# Antibody Fv variants against an Activator of Hsp90 ATPase homologue

The target is the Activator of Hsp90 ATPase homologue 1/2-like C-terminal domain-containing protein from Bacteroidota.

Target sequence: MDFKKTINVKTSNEKVFKAITTDVNKWWGNVDNKMANKIGSEFSVFFEENTEWRFVISELREFSHVTWKCIYANHSFSGLKGIKEEWLNSEIIFVCKVQKDNMVQLSFTHKGLTPDLNCYEICNAGWTHFIVNSLKQYLETGTGIPNLVNTKN

Starting Fv, numbered sequentially along each chain: VH: QVQLVQSGAEVKKPGSSVKVSCKASGYTFTDYIISWVRQAPGQGLEYLGYIRPEEGVTNYNEKFKGRVTITADKSTSTAYMELSSLRSEDTAVYYCARQPLEILYEEEDLVWGQGTMVTVSS VL: DVVMTQSPLSLPVTLGQPASISCRSSQSLKAWHGDIFLNWFQQRPGQSPRRLIYKVSNRDSGVPDRFSGSGSGTDFTLKISRVEAEDVGVYYCMQALFPPRTFGQGTKLEIK

Backbone model:
Amino acid sequence: MDFKKTINVKTSNEKVFKAITTDVNKWWGNVDNKMANKIGSEFSVFFEENTEWRFVISELREFSHVTWKCIYANHSFSGLKGIKEEWLNSEIIFVCKVQKDNMVQLSFTHKGLTPDLNCYEICNAGWTHFIVNSLKQYLETGTGIPNLVNTKN
Amino acid sequence: QVQLVQSGAEVKKPGSSVKVSCKASGYTFTDYIISWVRQAPGQGLEYLGYIRPEEGVTNYNEKFKGRVTITADKSTSTAYMELSSLRSEDTAVYYCARQPLEILYEEEDLVWGQGTMVTVSS
Amino acid sequence: DVVMTQSPLSLPVTLGQPASISCRSSQSLKAWHGDIFLNWFQQRPGQSPRRLIYKVSNRDSGVPDRFSGSGSGTDFTLKISRVEAEDVGVYYCMQALFPPRTFGQGTKLEIK
Repeated sequence: MDFKKTINVKTSNEKVFKAITTDVNKWWGNVDNKMANKIGSEFSVFFEENTEWRFVISELREFSHVTWKCIYANHSFSGLKGIKEEWLNSEIIFVCKVQKDNMVQLSFTHKGLTPDLNCYEICNAGWTHFIVNSLKQYLETGTGIPNLVNTKN
Repeated sequence: QVQLVQSGAEVKKPGSSVKVSCKASGYTFTDYIISWVRQAPGQGLEYLGYIRPEEGVTNYNEKFKGRVTITADKSTSTAYMELSSLRSEDTAVYYCARQPLEILYEEEDLVWGQGTMVTVSS
Repeated sequence: DVVMTQSPLSLPVTLGQPASISCRSSQSLKAWHGDIFLNWFQQRPGQSPRRLIYKVSNRDSGVPDRFSGSGSGTDFTLKISRVEAEDVGVYYCMQALFPPRTFGQGTKLEIK
């Protein structure tokens, strides 16, 4: 079963779309600079120990659907073996459905992140924090809880 | 009420196998991990591994070199731990425990079985 | 395997006095999102283990507030502010981040 989370957020679908196409560094990780809201846009996200994932935006439907496909994976976490390329070719899928009362239902799926992967437990914990806590807080308050490697800000 | 009830004590000869059961009740069996821990007499706790019952995915402590097999039967809400090629050093109390599915642990308490004494002697 | 080292291994304490148990991990237990996966367990004589503290400092349901956990990096501490007779037993730290999960050697708390 692929990793999934669904959250309900007091926000607009426009703000959700901006967060997942432009403001990734506000809720997740340090991004290399040129994420744009268009199909074919590439970006990298960086974490400690020279961890880097590179994505291409492979699906983009304004305000409703965004898919990131992992095209490069270098996952390094001390104490874990065999995790380097486990995200390669996986897909991160966001689906945004407008609800009443200024609410949005955001469905997150990491297609290819399954319990048999060596990184599953730490990635589960990481995504749970970044989606359920950080992204939600960013969308509702303007301040997320990202992990920004080598950032002074 | 959440409960884990383990099978009774066993006495085994070296080279044989033991299979300990852990019957869960009071919750949805597939919503939690079942892990296994053992404790040799007068010694500390040692983790054996776990199973995700919905998927059947397991994770084992490499120390046991393929001697441990953890399974789950969803129809009876029962997890099993089988240890083969038994040695005298495997004499221990074996515990099952229920854990949340996420390593980013929530506030839910762990639930432990009562323990199963396995004695390996000639 | 991540090695968890406890100190002291034997801890005689006078009733009503504080107790402190140290635990050191052979590597950081911090995930990239900031949580630190260090737990404390109590095992009373003849009983199954019971978790007291998860993620360094969070008490499980029903755990008295005289138990507290702290620490960062690789160094962690469990404190009991006023030891009671029912606190007799063995205390274990455990790391939950890296498979296999590993325990410290245990600290046997006794009333002197």

Every statement about binding here rests on computed assessments of predicted structures, not on measurement.

## Step 1: heavy-chain R52M, light-chain F98H/P99L

The R52M/F98H/P99L variant is predicted to bind the target far worse than the starting design. Heavy-chain R52 forms a salt bridge with target E121, which methionine cannot do. Light-chain F98 covers the target's F77–L80 loop, with P99 also against L80. The variant cannot be placed reliably, and no single mutation can be blamed.

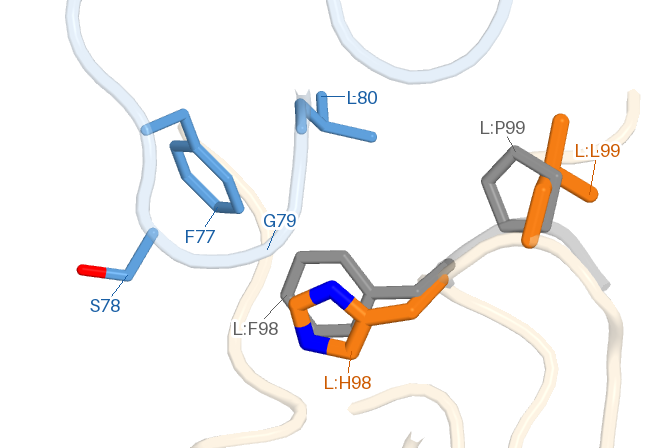
Light-chain F98H/P99L overlaid on the earlier pose, with old side chains gray, new ones orange and target F77–L80 blue. Only one of the repeated predictions is pictured each time, with dashes for its possible hydrogen bonds; the discussion ignores those that don't recur across predictions.

## Step 2: heavy-chain E102T, light-chain P99L

Versus the running best, E102T/P99L is expected to bind far worse. Threonine lacks the charge that pairs heavy-chain E102 with target K5, and leucine removes the light-chain proline's backbone restraint beside target L80. No dependable complex emerges. P99L has now appeared in two losses, but never alone.

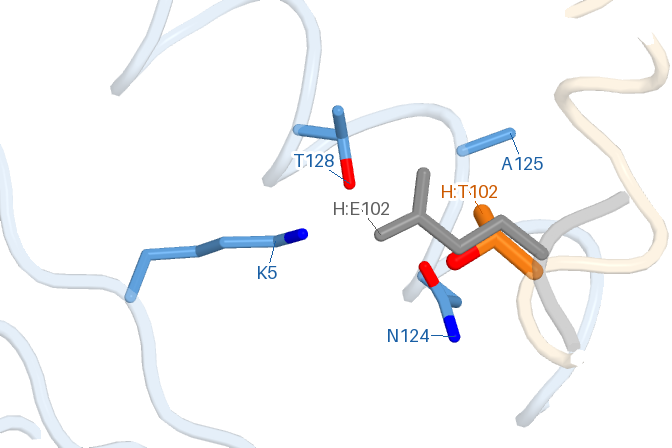
Heavy-chain E102T overlaid on the earlier pose, near target K5, N124, A125 and T128.

## Step 3: heavy-chain E55D/L104N

In the E55D/L104N variant, the modelled bond with the target is much weaker than in the running best. Heavy-chain E55 only grazes target M1 and P115, while L104 rests on target A125 and T128. Polar asparagine may suit that helical surface poorly, though the variant's placement is too uncertain to tell.

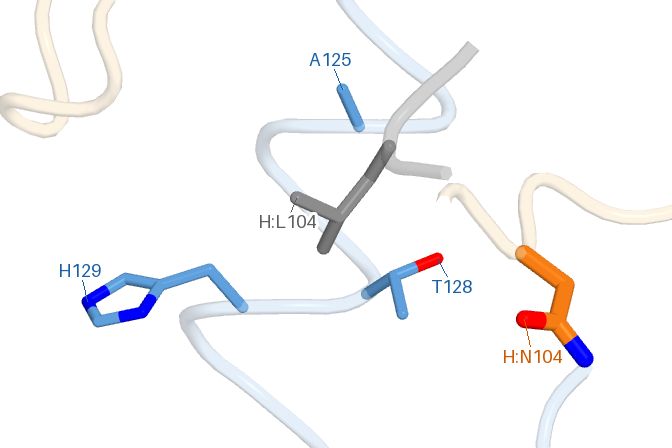
Heavy-chain L104N overlaid on the earlier pose, near target A125, T128 and H129.

## Step 4: heavy-chain L104I, light-chain K30F/H33Y

Set against the running best, the L104I/K30F/H33Y variant shows far inferior predicted binding. Heavy-chain L104 and light-chain H33 both meet the target helix around A125, whereas light-chain K30 merely brushes target F77. Altered branching or a larger ring might disturb the fit against the helix, but the new contacts cannot be assigned.

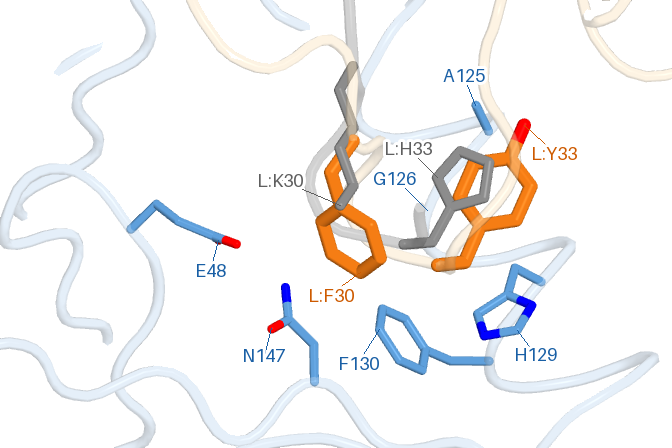
Light-chain K30F/H33Y with target E48, A125, H129, F130 and N147.

## Step 5: light-chain K30Y/F98V

The binder with K30Y/F98V is a much stronger predicted hit than the running best. Light-chain Y30 skims target F77, as lysine did. V98 keeps only G79 of the target's F77–L80 stretch that phenylalanine covered. At target E121, heavy-chain Y50 gains packing and R52 loses its salt bridge. These contacts do not explain the gain. Both mutations are carried forward.

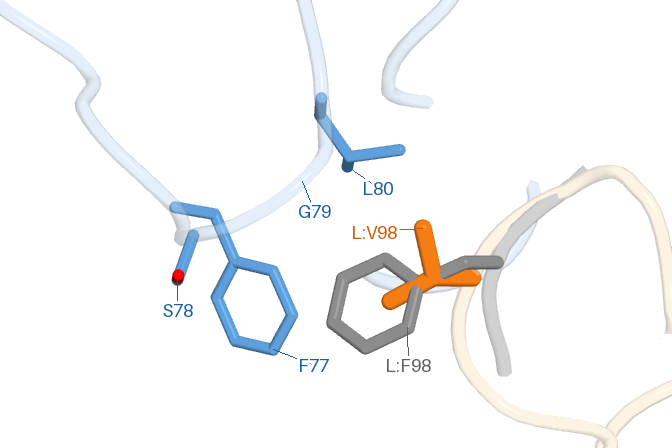
Light-chain F98V beside target F77, S78, G79 and L80.

## Step 6: heavy-chain E55L

Under E55L, computed affinity for the target goes down. In the running best, heavy-chain E55 lies against target M1 and P115, and leucine retains only P115. The lost contact may matter, or this position may prefer a polar side chain.

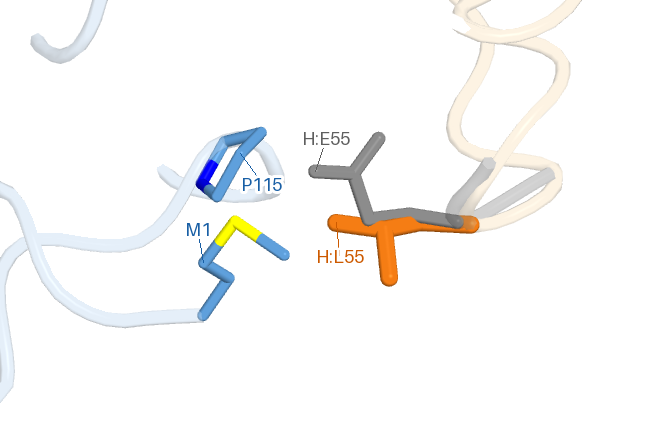
Heavy-chain E55L with target M1 and P115.

## Step 7: heavy-chain Y50L/E55D

The Y50L/E55D variant is predicted to bind the target far worse. Heavy-chain Y50 touches target E121 and hydrogen-bonds to it, and leucine has neither its ring nor its hydroxyl. Aspartate at 55 has less reach toward target M1 and P115. Without a trustworthy model of the complex, either change could be responsible.

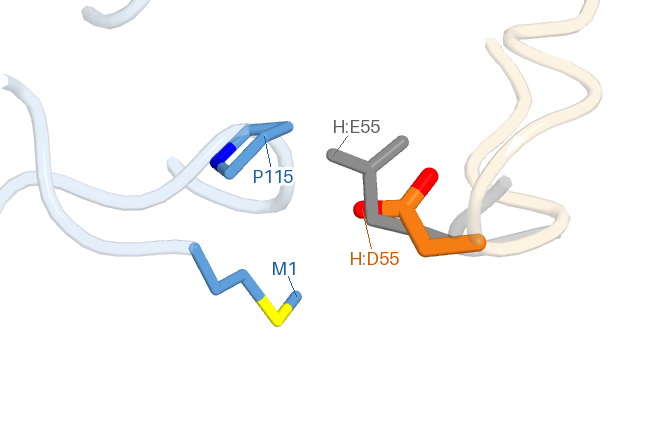
Heavy-chain E55D overlaid on the earlier pose, near target M1 and P115.

## Step 8: heavy-chain L104Y, light-chain Y30W/P99N

Versus the running best, L104Y/Y30W/P99N is expected to bind worse. Heavy-chain Y104 meets target E121, I122 and A125 just as leucine does, so its bulk adds no partners. Light-chain W30 reaches target E48, while N99 makes no lasting contact. Packing against target M1, F47 and P115 is reduced elsewhere, which may outweigh the additions.

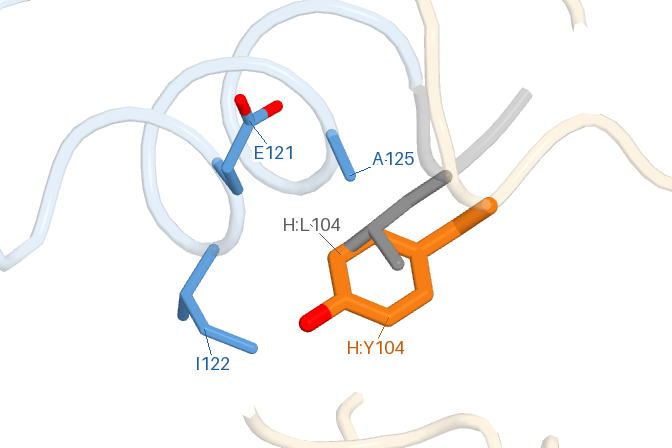
Heavy-chain L104Y with target E121, I122 and A125.

## Step 9: heavy-chain V57Y, light-chain R101N

In the V57Y/R101N variant, the modelled bond with the target is much weaker than in the running best. Heavy-chain V57 sits on target P115 and D116, where tyrosine may be too large. Asparagine cannot reproduce the salt bridge from light-chain R101 to target E121. Both explanations are tentative, since the variant finds no convincing position.

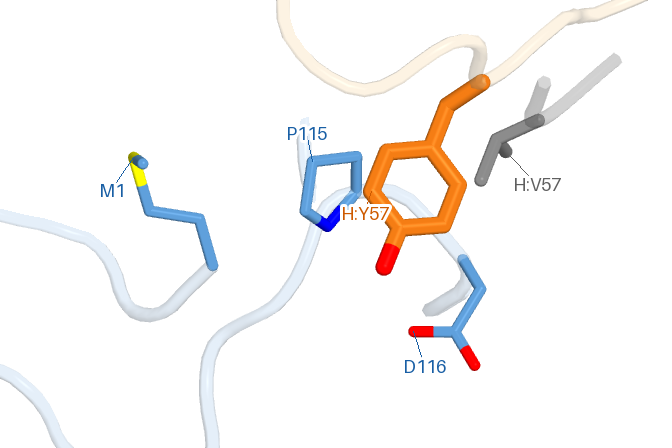
Heavy-chain V57Y with target M1, P115 and D116.

## Step 10: light-chain H33N/L97W

The binder with H33N/L97W is a much weaker predicted hit than the running best. Light-chain N33 keeps histidine's contact with target H129, and W97 touches target A125 as well as F77. However, light-chain Q27 loses its hydrogen bond to the target S78 backbone, and heavy-chain L104 leaves target I122. The large indole may displace its neighbours.

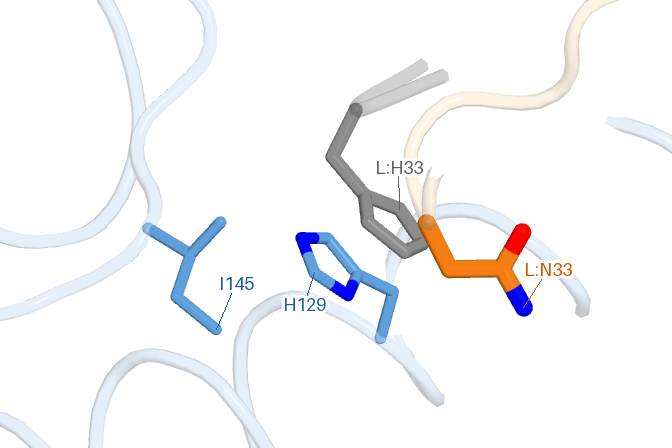
Light-chain H33N with target H129 and I145.

## Step 11: light-chain W32L/H33Q

Under W32L/H33Q, computed affinity for the target goes down. Light-chain L32 keeps target F47, exchanges G126 for E48 and makes a backbone hydrogen bond to target N147. Q33 still meets target H129. Two aromatic rings are gone, and they may fit this aromatic-rich patch better than their replacements.

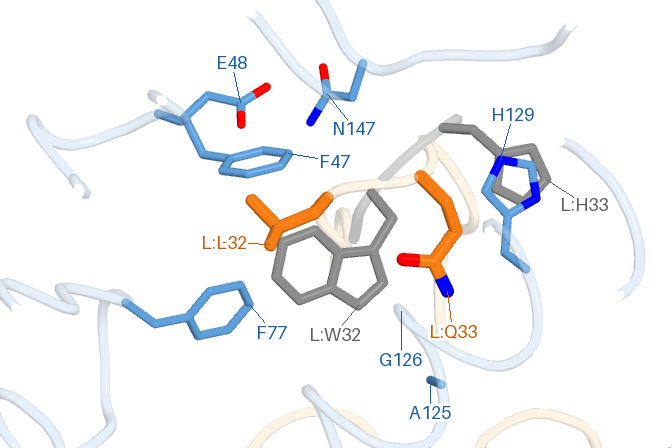
Light-chain W32L/H33Q with target F47, E48, G126, H129 and N147.

## Step 12: light-chain L97W

The L97W variant is predicted to bind the target far worse. Tryptophan keeps leucine's contact with target F77 and adds I122, but the Fv shifts. Heavy-chain R52, E55 and L104 lose their hold on target P115, M1 and I122, respectively. This mutation alone suffices for a large loss like that of step 10, probably through excess bulk.

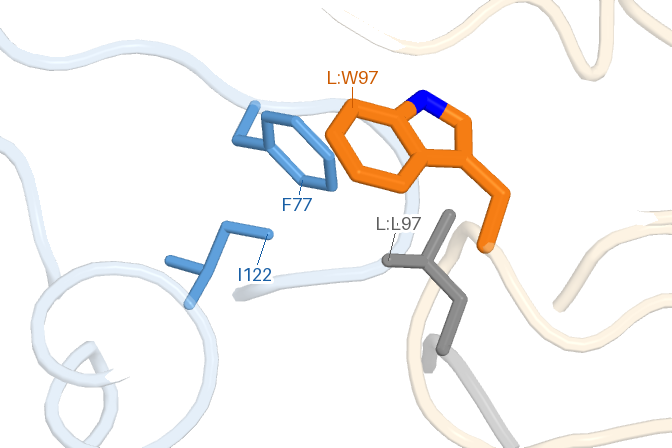
Light-chain L97W with target F77 and I122.

## Step 13: light-chain W32Y

Versus the running best, W32Y is expected to bind better. Tryptophan touches target F47 and G126, whereas tyrosine nestles among target F47, F77, I122 and F130. It also hydrogen-bonds to target H75 and, through its backbone, to N147. A smaller ring with a polar tip appears to suit a hydrophobic pocket that offers a polar partner. W32Y is carried forward.

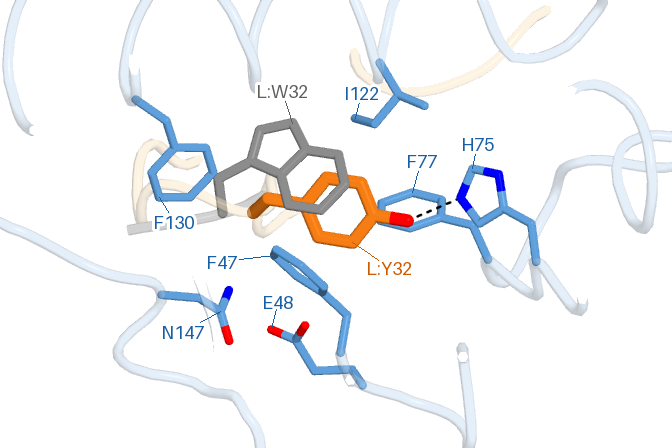
Light-chain W32Y among target F47, H75, F77, I122, F130 and N147.

## Step 14: light-chain Y32S

In the Y32S variant, the modelled bond with the target is weaker than in the running best. Serine preserves the backbone hydrogen bond to target N147 but gives up all the ring's packing and the bond to target H75. A hydroxyl seems insufficient without a ring to fill the pocket and position it.

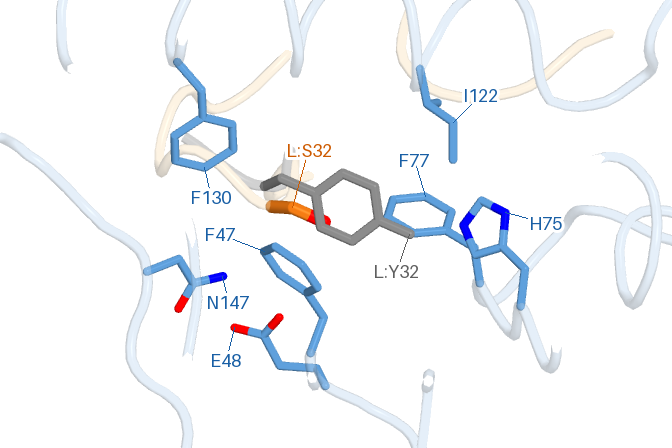
Light-chain Y32S among target F47, H75, F77, I122, F130 and N147.

## Step 15: heavy-chain E102Y, light-chain V98I

Set against the running best, the E102Y/V98I variant shows far inferior predicted binding. Heavy-chain Y102 trades the salt bridge with target K5 for contact with N124. Light-chain I98 touches target F77, G79 and L80, as valine does. That points toward position 102, although the mutations are not tested separately.

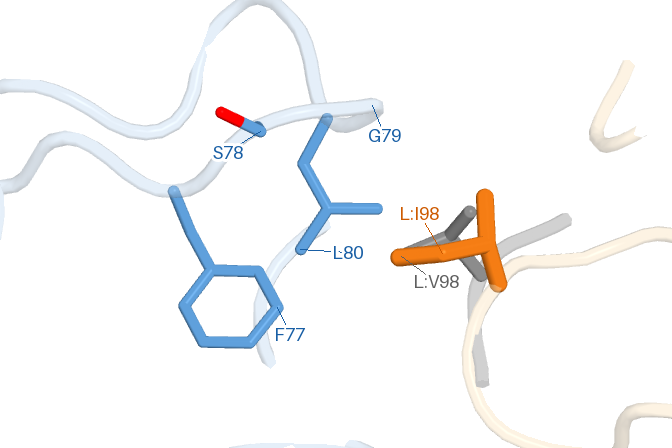
Light-chain V98I beside target F77, S78, G79 and L80.

## Step 16: heavy-chain Q99R/E102D/D109P

The binder with Q99R/E102D/D109P is a stronger predicted hit than the running best. Heavy-chain Q99 has no stable target partner, but arginine forms a salt bridge with target E121. The shorter D102 leaves target K5 to lie against N124 and A125 and hydrogen-bond to T128. Position 109 has no lasting contact before or after. Heavy-chain I103 and L104 also gain helix contacts, suggesting a better-seated CDR-H3 despite some losses elsewhere. All three mutations are carried forward, with none individually credited.

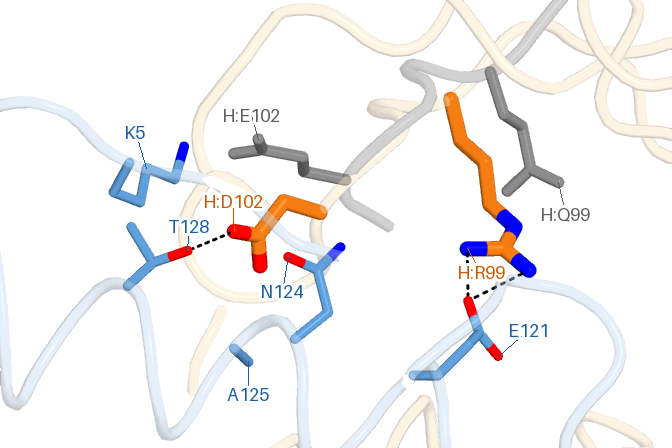
Heavy-chain Q99R/E102D with target K5, E121, N124, A125 and T128.

## Step 17: heavy-chain Y50F/L104I, light-chain Y30W

Under Y50F/L104I/Y30W, computed affinity for the target goes down sharply. Heavy-chain F50 largely loses tyrosine's contact with target E121, while I104 keeps target A125, T128 and H129. Light-chain W30 reaches target E48 and N147, where tyrosine only skims F77. Looser packing at target E121 may contribute, but the contacts do not account for so large a loss.

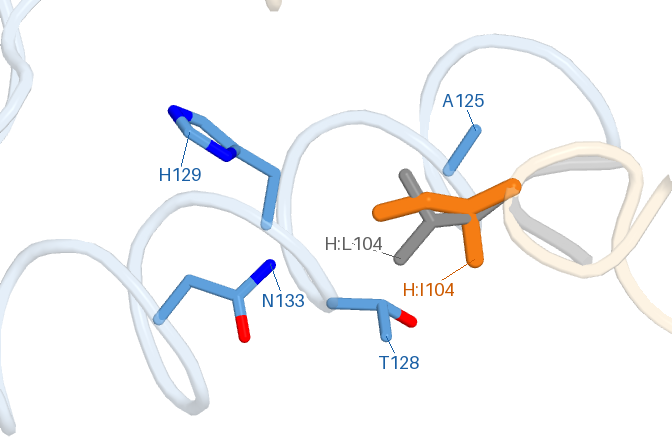
Heavy-chain L104I with target A125, T128, H129 and N133.

## The best design

The step 16 variant is the overall best, with predicted binding far better than the start. It carries heavy-chain Q99R/E102D/D109P and light-chain K30Y/W32Y/F98V.

Final sequence: VH: QVQLVQSGAEVKKPGSSVKVSCKASGYTFTDYIISWVRQAPGQGLEYLGYIRPEEGVTNYNEKFKGRVTITADKSTSTAYMELSSLRSEDTAVYYCARRPLDILYEEEPLVWGQGTMVTVSS VL: DVVMTQSPLSLPVTLGQPASISCRSSQSLYAYHGDIFLNWFQQRPGQSPRRLIYKVSNRDSGVPDRFSGSGSGTDFTLKISRVEAEDVGVYYCMQALVPPRTFGQGTKLEIK

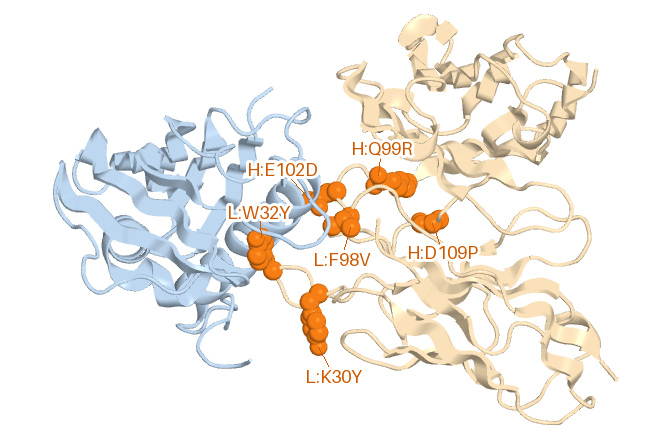
The final complex, with the target pale blue, the binder pale orange and side chains that differ from the start as orange spheres.

## What this target wants from a binder

On the light chain, the predictions favor tyrosine at 32, packing among target F47, F77 and F130 while hydrogen-bonding to H75. Single mutations rank it above both tryptophan and serine. Along the target's F77–L80 loop, they favor light-chain L97 and V98 for compact hydrophobic contact, with Q27 bonding to the target backbone. V98 is supported only together with Y30.

On the heavy chain, the favored arrangement follows the target helix: positive R99 and aromatic Y50 at target E121, short acidic D102 at target T128, and hydrophobic I103 and L104 over target A125. Heavy-chain R52, E55 and V57 cover target P115.

The clearest changes to avoid are light-chain L97W and Y32S and heavy-chain E55L, each of which lowers predicted binding alone. Every replacement of heavy-chain Y50 or L104, or light-chain H33 or P99, also accompanies a predicted loss, but always alongside other mutations, so the case for keeping those residues is less certain.